# Substitutions in a minibinder against elongation factor Ts

The target is bacterial elongation factor Ts.

Target sequence: MAAATSDDIKRLREETSCGVIDCKKALEEAKGDFNKAKEFLRKRGLEMAAKKSDRAVKEGRVETYIHTGNKIGVLVEVNCETDFVARNEDFCRFSREVAMHIAAMAPENVPALLQQLFVREPGKSIQDLLNELVAKIGENIVVSRFMRFKVGE

Starting binder sequence: GVEDFEEKFIDVVEEALEESGGNSTEFMNLAYRKLLKLVEEDEEILEAIEEEAGDDEVEFPIILNSIIKEALRRLLERRAQ

Computed backbone of the complex, before any changes:
Amino acid sequence: MAAATSDDIKRLREETSCGVIDCKKALEEAKGDFNKAKEFLRKRGLEMAAKKSDRAVKEGRVETYIHTGNKIGVLVEVNCETDFVARNEDFCRFSREVAMHIAAMAPENVPALLQQLFVREPGKSIQDLLNELVAKIGENIVVSRFMRFKVGE
Amino acid sequence: GVEDFEEKFIDVVEEALEESGGNSTEFMNLAYRKLLKLVEEDEEILEAIEEEAGDDEVEFPIILNSIIKEALRRLLERRAQ
């Protein structure tokens, strides 16, 4: 069995935001194939998010982004199950990044938003980022709605 | 400026439109990915976009999205002739 190297584990953690144990297991299951291990972790995150998708989400935050120059503004509601998660650093960062992404990419609606490639990391969709966050936090998380204004539209 | 590269942008958008089969979300993802690749491979195009975007990392993708929309508009005008 090909052993996971410490360099591969560090790199996989950086690229996926997964924990050391999960990255090591993924590399072992992929027999040392880094790209295959990365895909295993992505698929696992999707499966974990699907298991939680039916849970009610009544907490969350409204995030705002005003682009430099004040010509584009965004409000987005991101929901989770508990107020504890609503204040969690990873949850708040996700919310801010989604708001900035909406400003840049002008999705028509939430389904379109979720399918768009994330502007800061175009190898991942917004759905992928959401699935990763759900897997890390362990609560259902939903992007519920947004508004984007651009001056003159 | 960015205007100097219109034909290359239209070519990218035309490829994305044909490959997506008209699905609007798939089109935008393909167009963005192809345009980003073109920009990364062509220093003159990258420089023109960076000059317009400045140091704002959100402005860069805003400009790319605008390029896609304008190129699509121009492509559709040509096909309507």
């Amino acid at each position: 069995m090909a052993a996971a190297t410490s360099d591969d584990i560090k790199r996989l953690r950086e690229e996926t935001s997964c924990g050391v144990i999960d990255c090591k297991k993924a590399l072992e299951e992929a027999k040392g194939d880094f790209n295959k291990a990365k895909e295993f972790l992505r698929k696992r995150g999707l499966e974990m998010a699907a298991k939680k998708s039916d849970r009610a989400v009544k907490e969350g935050r409204v995030e705002t982004y005003i682009h430099t120059g004040n010509k584009i503004g965004v409000l987005v509601e991101v929901n989770c199950e508990t107020d504890f998660v609503a204040r969690n650093e990873d949850f708040c960062r996700f919310s801010r990044e989604v708001a900035m992404h909406i400003a840049a990419m002008a999705p028509e609606n939430v389904p379109a938003l979720l399918q768009q490639l994330f502007v800061r990391e175009p190898g991942k969709s917004i759905q992928d980022l959401l699935n990763e966050l759900v897997a890390k936090i362990g609560e259902n998380i939903v992007v519920s709605r947004f508004m984007r204004f651009k001056v003159g539209e | 400026g960015v205007e100097d590269f219109e034909e290359k942008f239209i070519d990218v958008v035309e490829e994305a439109l044909e490959e997506s089969g008209g699905n609007s979300t798939e089109f935008m993802n393909l167009a963005y990915r192809k345009l980003l690749k073109l920009v990364e491979e062509d220093e003159e195009i990258l420089e023109a976009i960076e000059e317009e975007a400045g140091d704002d990392e959100v402005e860069f993708p805003i400009i790319l999205n605008s390029i896609i929309k304008e190129a699509l508009r121009r492509l559709l005008e040509r096909r309507a002739q």

Every structure here is predicted, and every outcome is computed from those models rather than measured.

## Trial 1: N to L at position 29

Binder N29, in helix 2, hydrogen bonds to the backbone of target Q115 and L117 and lies against Q116 and L117. Replacing it with leucine is predicted to be harmful.

L29 touches target Q115 and Q116, but the hydrogen bonds are gone, and binder T25 loses contact with Q115. The likely reason is that a hydrocarbon side chain cannot pair with polar backbone groups. The starting sequence remains the working design.

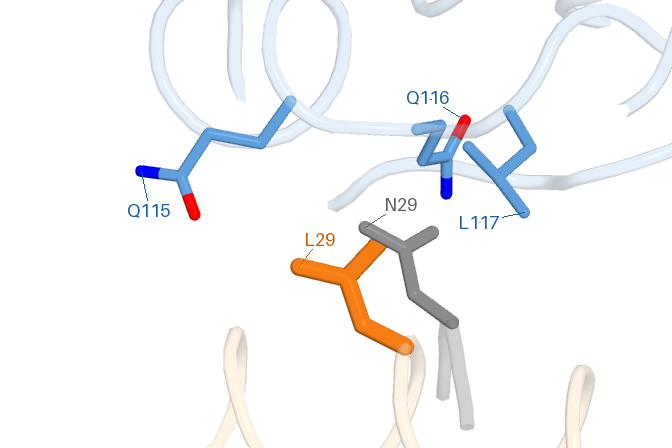
N to L at position 29, with the old side chain in gray, the new one in orange, and target Q115, Q116 and L117 in blue. Here and below, any dashes link polar atoms that lie close in one sampled model; the discussion ignores those that don't recur across predictions.

## Trial 2: R to L at position 33

Binder R33, a turn further along helix 2, only grazes target L117. The calculation favors leucine here, and L33 joins the working design.

The new side chain packs against target L117. This nonpolar neighbor probably suits a compact, oily residue better than a long, charged one.

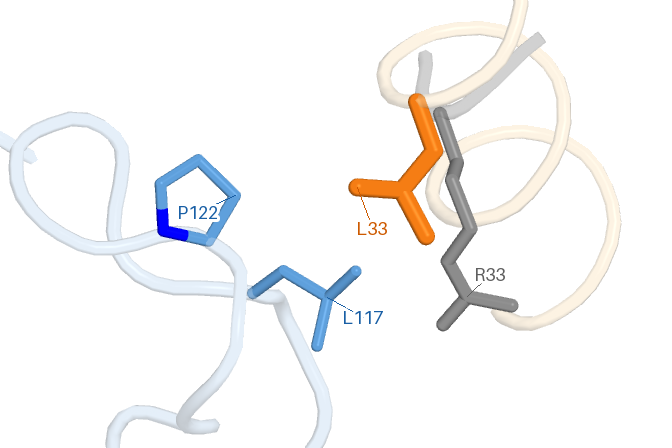
R to L at position 33, beside target L117 and P122.

## Trial 3: L to A at position 46

Binder L46 sits in helix 3 with no lasting target contact. Trimming it to alanine is predicted to be harmless, with no gain.

A46 is also away from the target, which probably explains the indifference. The working design keeps L46.

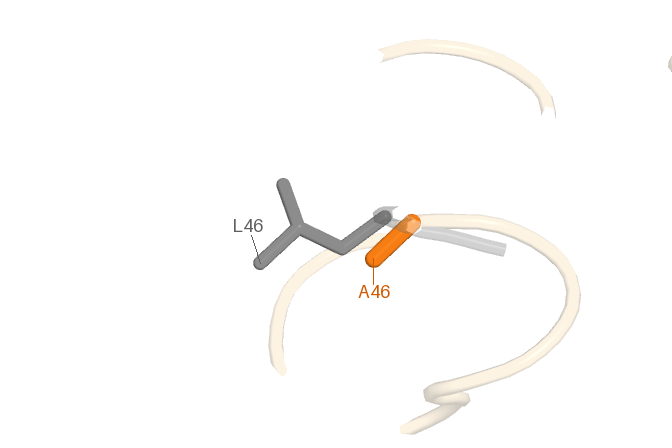
L to A at position 46, with no target residue near enough to draw.

## Trial 4: E to P at position 59

In helix 4, binder E59 hydrogen bonds to target H67. Proline in its place is strongly disfavored by the calculation.

The binder can no longer be placed reliably on the target. Proline removes the hydrogen-bonding side chain and restricts the backbone, and either effect could contribute.

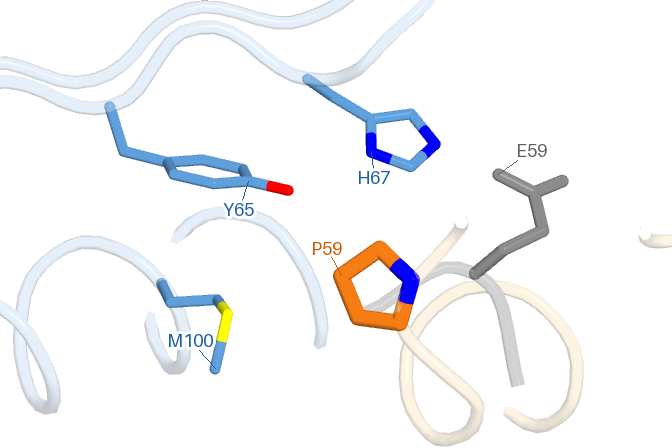
E to P at position 59, near target Y65, H67 and M100.

## Trial 5: L to Y at position 33

Binder L33 rests against target L117. Exchanging it for tyrosine is predicted to be harmful.

Y33 leaves target L117 and merely brushes P122, while binder N65 stops packing against target M105. The ring seems to fit beside L117 less well than leucine does.

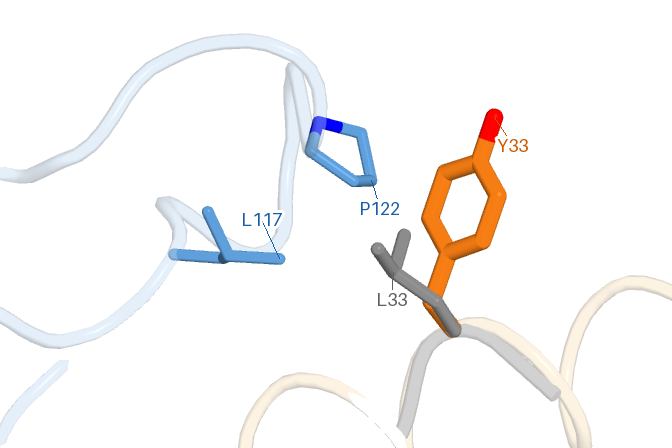
L to Y at position 33, with target L117 and P122.

## Trial 6: M to W at position 28

Binder M28, in helix 2, makes marginal contact with target M105. The calculation disfavors the substitution to tryptophan.

Although larger, W28 finds no consistent target contact. Its rigid rings may be unable to turn toward target M105 as a flexible chain can.

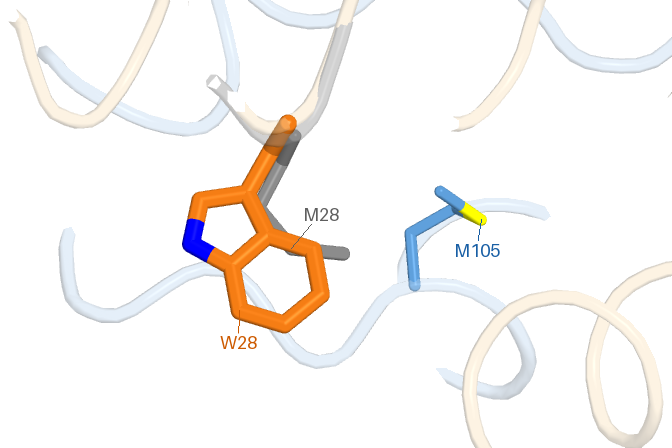
M to W at position 28, with target M105.

## Trial 7: N to Q at position 29, D to P at 56, I to F at 62

Binder N29 bonds to the backbone of target Q115 and L117. Binder D56, in a loop, hydrogen bonds to target T68, and I62 in helix 4 contacts target H67 and A104. Together, the substitutions are predicted to be very harmful.

No dependable pose emerges. Disturbing hydrogen bonds in separate regions is a plausible cause, but no single substitution can be blamed.

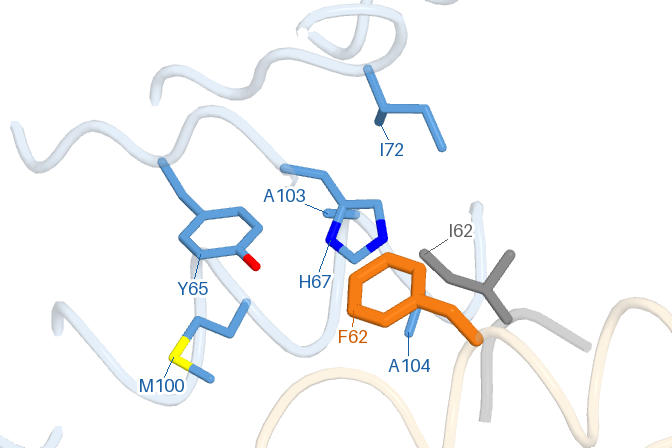
I to F at position 62, among target residues including H67, I72 and A104.

## Trial 8: L to I at positions 33 and 36, E to D at 59

Binder L33 contacts target L117, its helix 2 neighbor L36 grazes target P122, and binder E59 bonds to target H67. This set is disfavored by the calculation.

I33 packs against target L117 and P122, I36 still grazes P122, and D59 keeps the bond to H67. Binder D56 even gains hydrogen bonds to target Y65 and H67. The contacts do not explain the result.

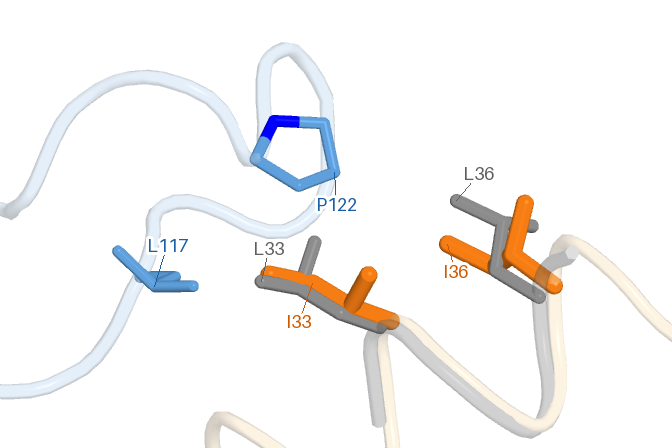
L to I at positions 33 and 36, beside target L117 and P122.

## Trial 9: L to Y at position 33, D to Q at 56, K to L at 69

Binder L33 lies against target L117, D56 bonds to target T68, and K69 in helix 4 just reaches target A106. The calculation strongly disfavors the combination.

The binder's placement becomes uncertain, so new contacts cannot be read. Y33 is unfavorable alone, and the other substitutions probably add to its cost.

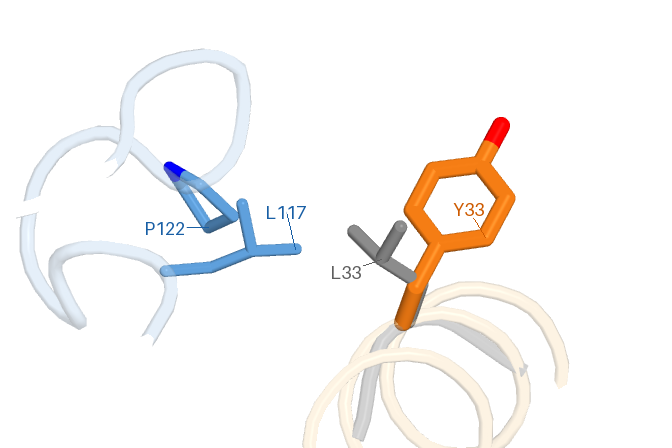
L to Y at position 33 near target L117 and P122, with the variant laid onto the earlier design's pose.

## Trial 10: L to Y at positions 33 and 36, I to F at 62

Binder L33 contacts target L117, L36 brushes target P122, and I62 meets target H67 and A104. These aromatic substitutions are predicted to be harmless overall, but bring no advantage and are not kept.

Both tyrosines pack against target P122, Y36 bonds to the backbone of target R120, and F62 adds target I72 and A103. Binder Y32 gains contact with target P122 and a bond to the V119 backbone. However, binder T25 loses target Q115, and binder V58 loses target H67 and M100. The gains and losses may cancel.

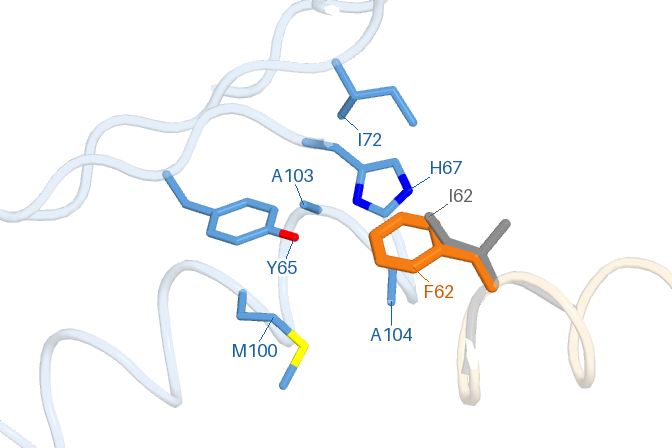
I to F at position 62 near target H67, I72, A103 and A104, with the old binder laid onto the new pose.

## Trial 11: N to T at position 29

The amide of binder N29 reaches the backbone of target Q115 and L117. Threonine here is predicted to be very harmful.

The model yields no trustworthy arrangement of the complex. Since threonine is also polar, the position appears to need asparagine's particular length and geometry, a reading that also fits the leucine and glutamine variants.

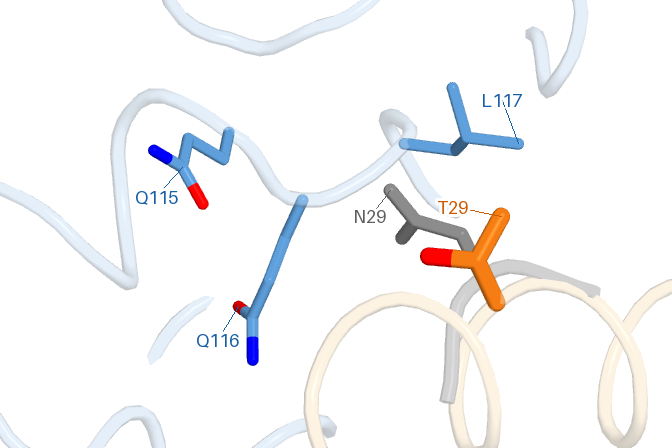
N to T at position 29, with target Q115, Q116 and L117.

## Trial 12: L to F at position 33, E to K at 59, I to L at 62

Binder L33 touches target L117, E59 bonds to target H67, and I62 rests on target H67 and A104. The calculation weighs heavily against this set.

F33 contacts target L117 and P122, and L62 adds target I72. K59, however, hardly reaches target H67, and binder D56 loses its bond to target T68. The missing hydrogen bonds may outweigh the added packing, though the charge reversal is not tested alone.

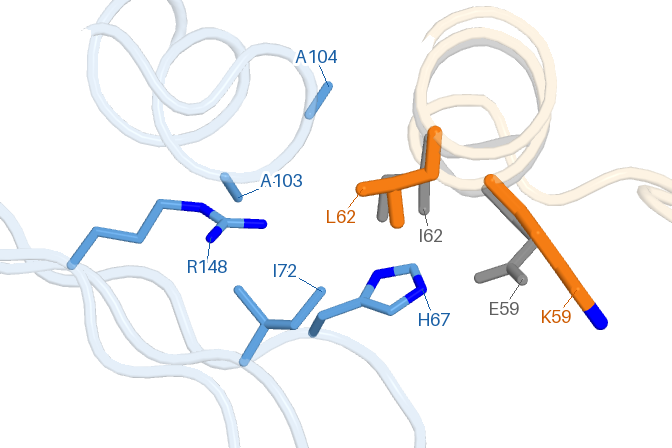
I to L at position 62 and E to K at position 59, near target H67, I72 and A104.

## Trial 13: T to V at position 25, M to Q at 28, L to K at 76

In helix 2, binder T25 contacts target Q115 and M28 grazes target M105. Binder L76, in helix 4, has no persistent target contact. The set is predicted to be helpful, and all three substitutions enter the working design.

V25 packs against target A112 as well as Q115. Q28 lies against target M105 and hydrogen bonds to its backbone and to Q116. K76 stays off the interface, while binder E59 adds packing with target H67. The new hydrogen bonds are an attractive explanation, but the credit belongs to the group.

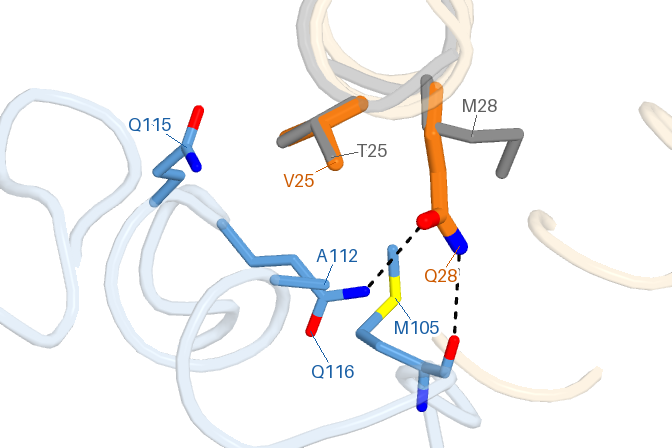
T to V at position 25 and M to Q at position 28, with target M105, A112, Q115 and Q116.

## Trial 14: Y to Q at position 32

Binder Y32, in helix 2, lies against target M105. Glutamine at this position is disfavored by the calculation.

Q32 makes only glancing contact with target M105, L117, F118 and V119. This nonpolar patch probably needs the broad surface of a ring, which a slender amide cannot supply.

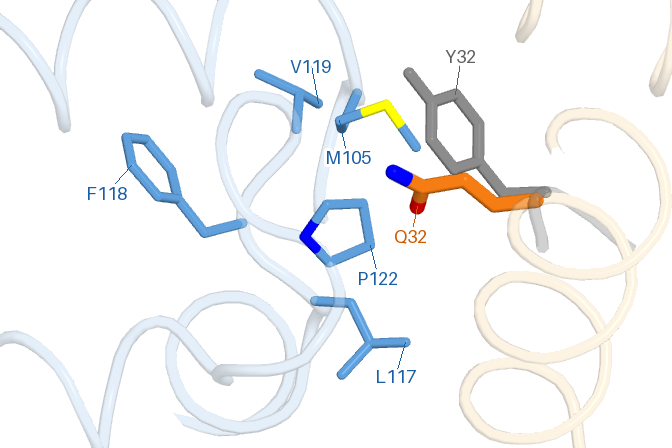
Y to Q at position 32, among target M105, L117, F118, V119 and P122.

## Trial 15: L to F at position 33

Binder L33, which contacts target L117, now becomes phenylalanine with no accompanying change. The substitution is predicted to be harmful.

F33 trades target L117 for P122. As with tyrosine alone, a ring appears to be a poor replacement for leucine's fit against L117.

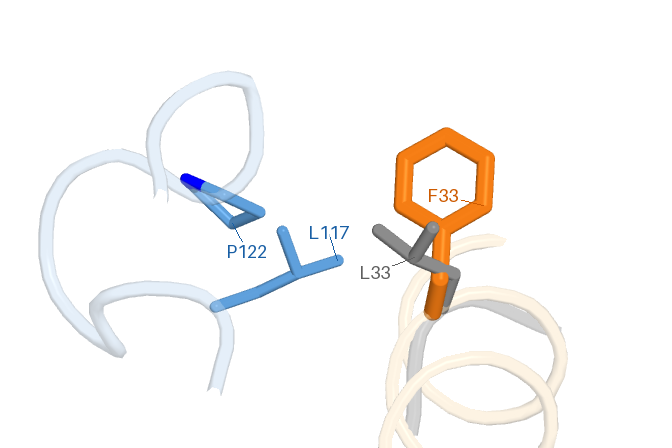
L to F at position 33, beside target L117 and P122.

## Trial 16: V to D at position 58, E to R at 59, N to E at 65

Along helix 4, binder V58 packs against target Y65, H67 and M100, E59 touches and bonds to target H67, and N65 bonds to the backbone of target A104. The calculation strongly disfavors these substitutions.

D58 gains a hydrogen bond to target Y65 and a salt bridge with R120, but leaves H67. R59 touches target H67 without bonding, and E65 only skims target A104 and M105. Binder Y32 and L33 gain contacts with target V119 and P122, respectively. Lost hydrogen bonds and a charge in a largely nonpolar site may outweigh these gains, but the effects cannot be separated.

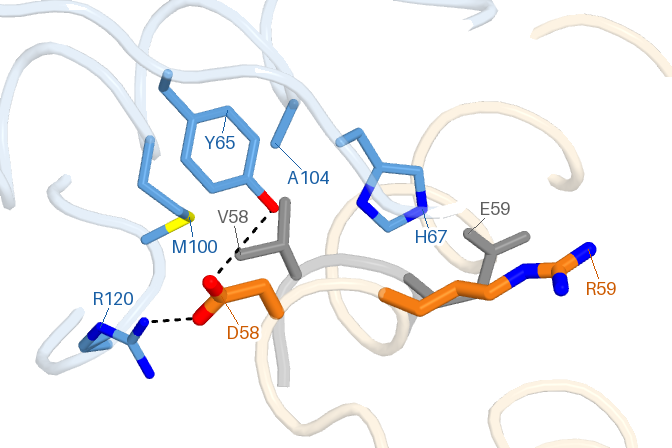
V to D at position 58 and E to R at position 59, near target Y65, H67, M100 and R120.

## Trial 17: I to L at position 62

Binder I62 sits against target H67 and A104. Its isomer leucine is neither favored nor disfavored, so the working design keeps I62.

L62 exchanges target H67 for I72. Binder E57 and V58 gain contact with target M100 and A104, respectively, while binder D56 loses its bond to target T68. The trade appears roughly even.

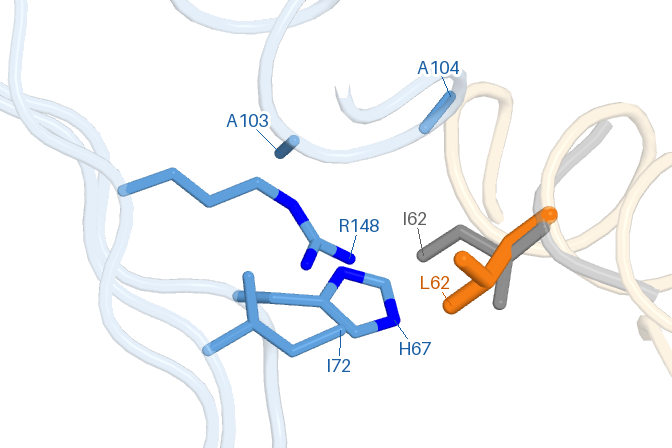
I to L at position 62, near target H67, I72, A103 and A104.

## Trial 18: P to Y at position 61

Binder P61, in helix 4, contacts target A104 and V119. Tyrosine is favored by the calculation and is carried into the working design.

Y61 packs against target M100, V119 and R120. Binder Y32 gains packing with target V119 and P122 and a bond to the V119 backbone, while binder E59 loses its packing with target H67 but keeps the bond. The ring probably covers this surface better, and removing proline may also ease the helix.

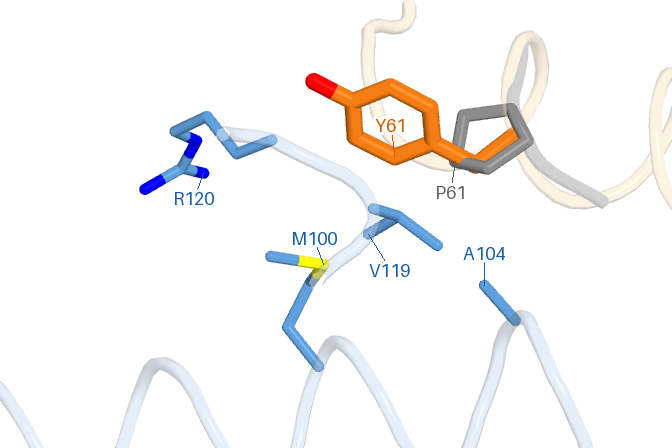
P to Y at position 61, with target M100, A104, V119 and R120.

## Trial 19: I to L at position 10

Binder I10, in helix 1, has no regular contact with the target. Leucine is predicted to be harmless but no better, and is not kept.

L10 likewise stays clear of the target, so the interface is probably unaffected.

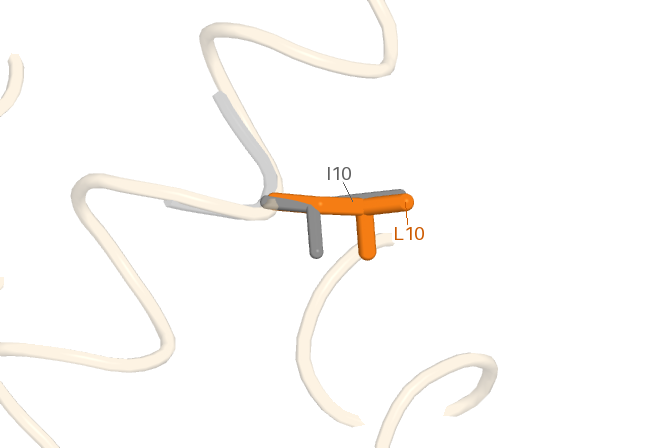
I to L at position 10, with no target residue close enough to show.

## The final design

The best design is the one from trial 18, which carries V25, Q28, L33, Y61 and K76. The calculation strongly favors it over the start, and its interface is predicted with confidence.

Final binder sequence: GVEDFEEKFIDVVEEALEESGGNSVEFQNLAYLKLLKLVEEDEEILEAIEEEAGDDEVEFYIILNSIIKEALRRLKERRAQ

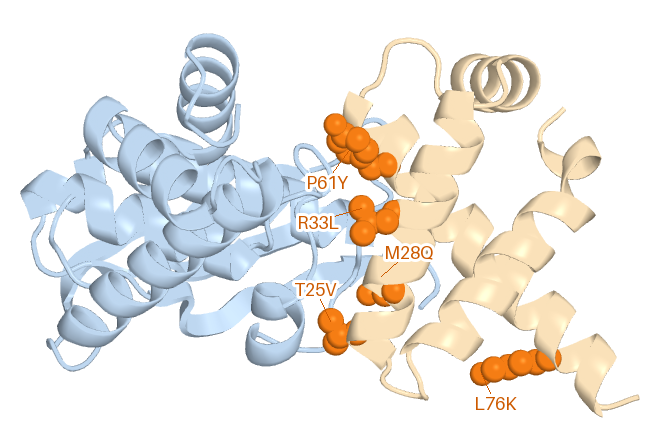
The whole final complex, with the target in pale blue, the binder in pale orange, and side chains that differ from the start as orange spheres.

## What this target wants from a binder

The predictions favor an interface carried by binder helices 2 and 4. On helix 2, they favor asparagine at 29 to pair with the backbone of target Q115 and L117, tyrosine at 32 over target M105 and V119, and leucine at 33 against target L117. A small nonpolar residue at 25 and a hydrogen-bonding amide at 28 are favored as part of a group with K76.

On helix 4, the predictions favor tyrosine at 61 across target M100, V119 and R120, and accept either isoleucine or leucine at 62. The best model also retains nonpolar V58, a salt bridge from E57 to target R120, and hydrogen bonds from binder D56, E59 and N65 to target T68, H67 and the A104 backbone. Support here is less direct, since E57 is never varied and most of the others change only in groups.

The predictions argue against replacing N29, placing tryptophan at 28, introducing a ring at 33 on its own, or putting proline at 59. Combinations with a positive charge at 59 are also strongly disfavored. Added contacts alone do not ensure a better prediction, especially when existing hydrogen bonds are lost.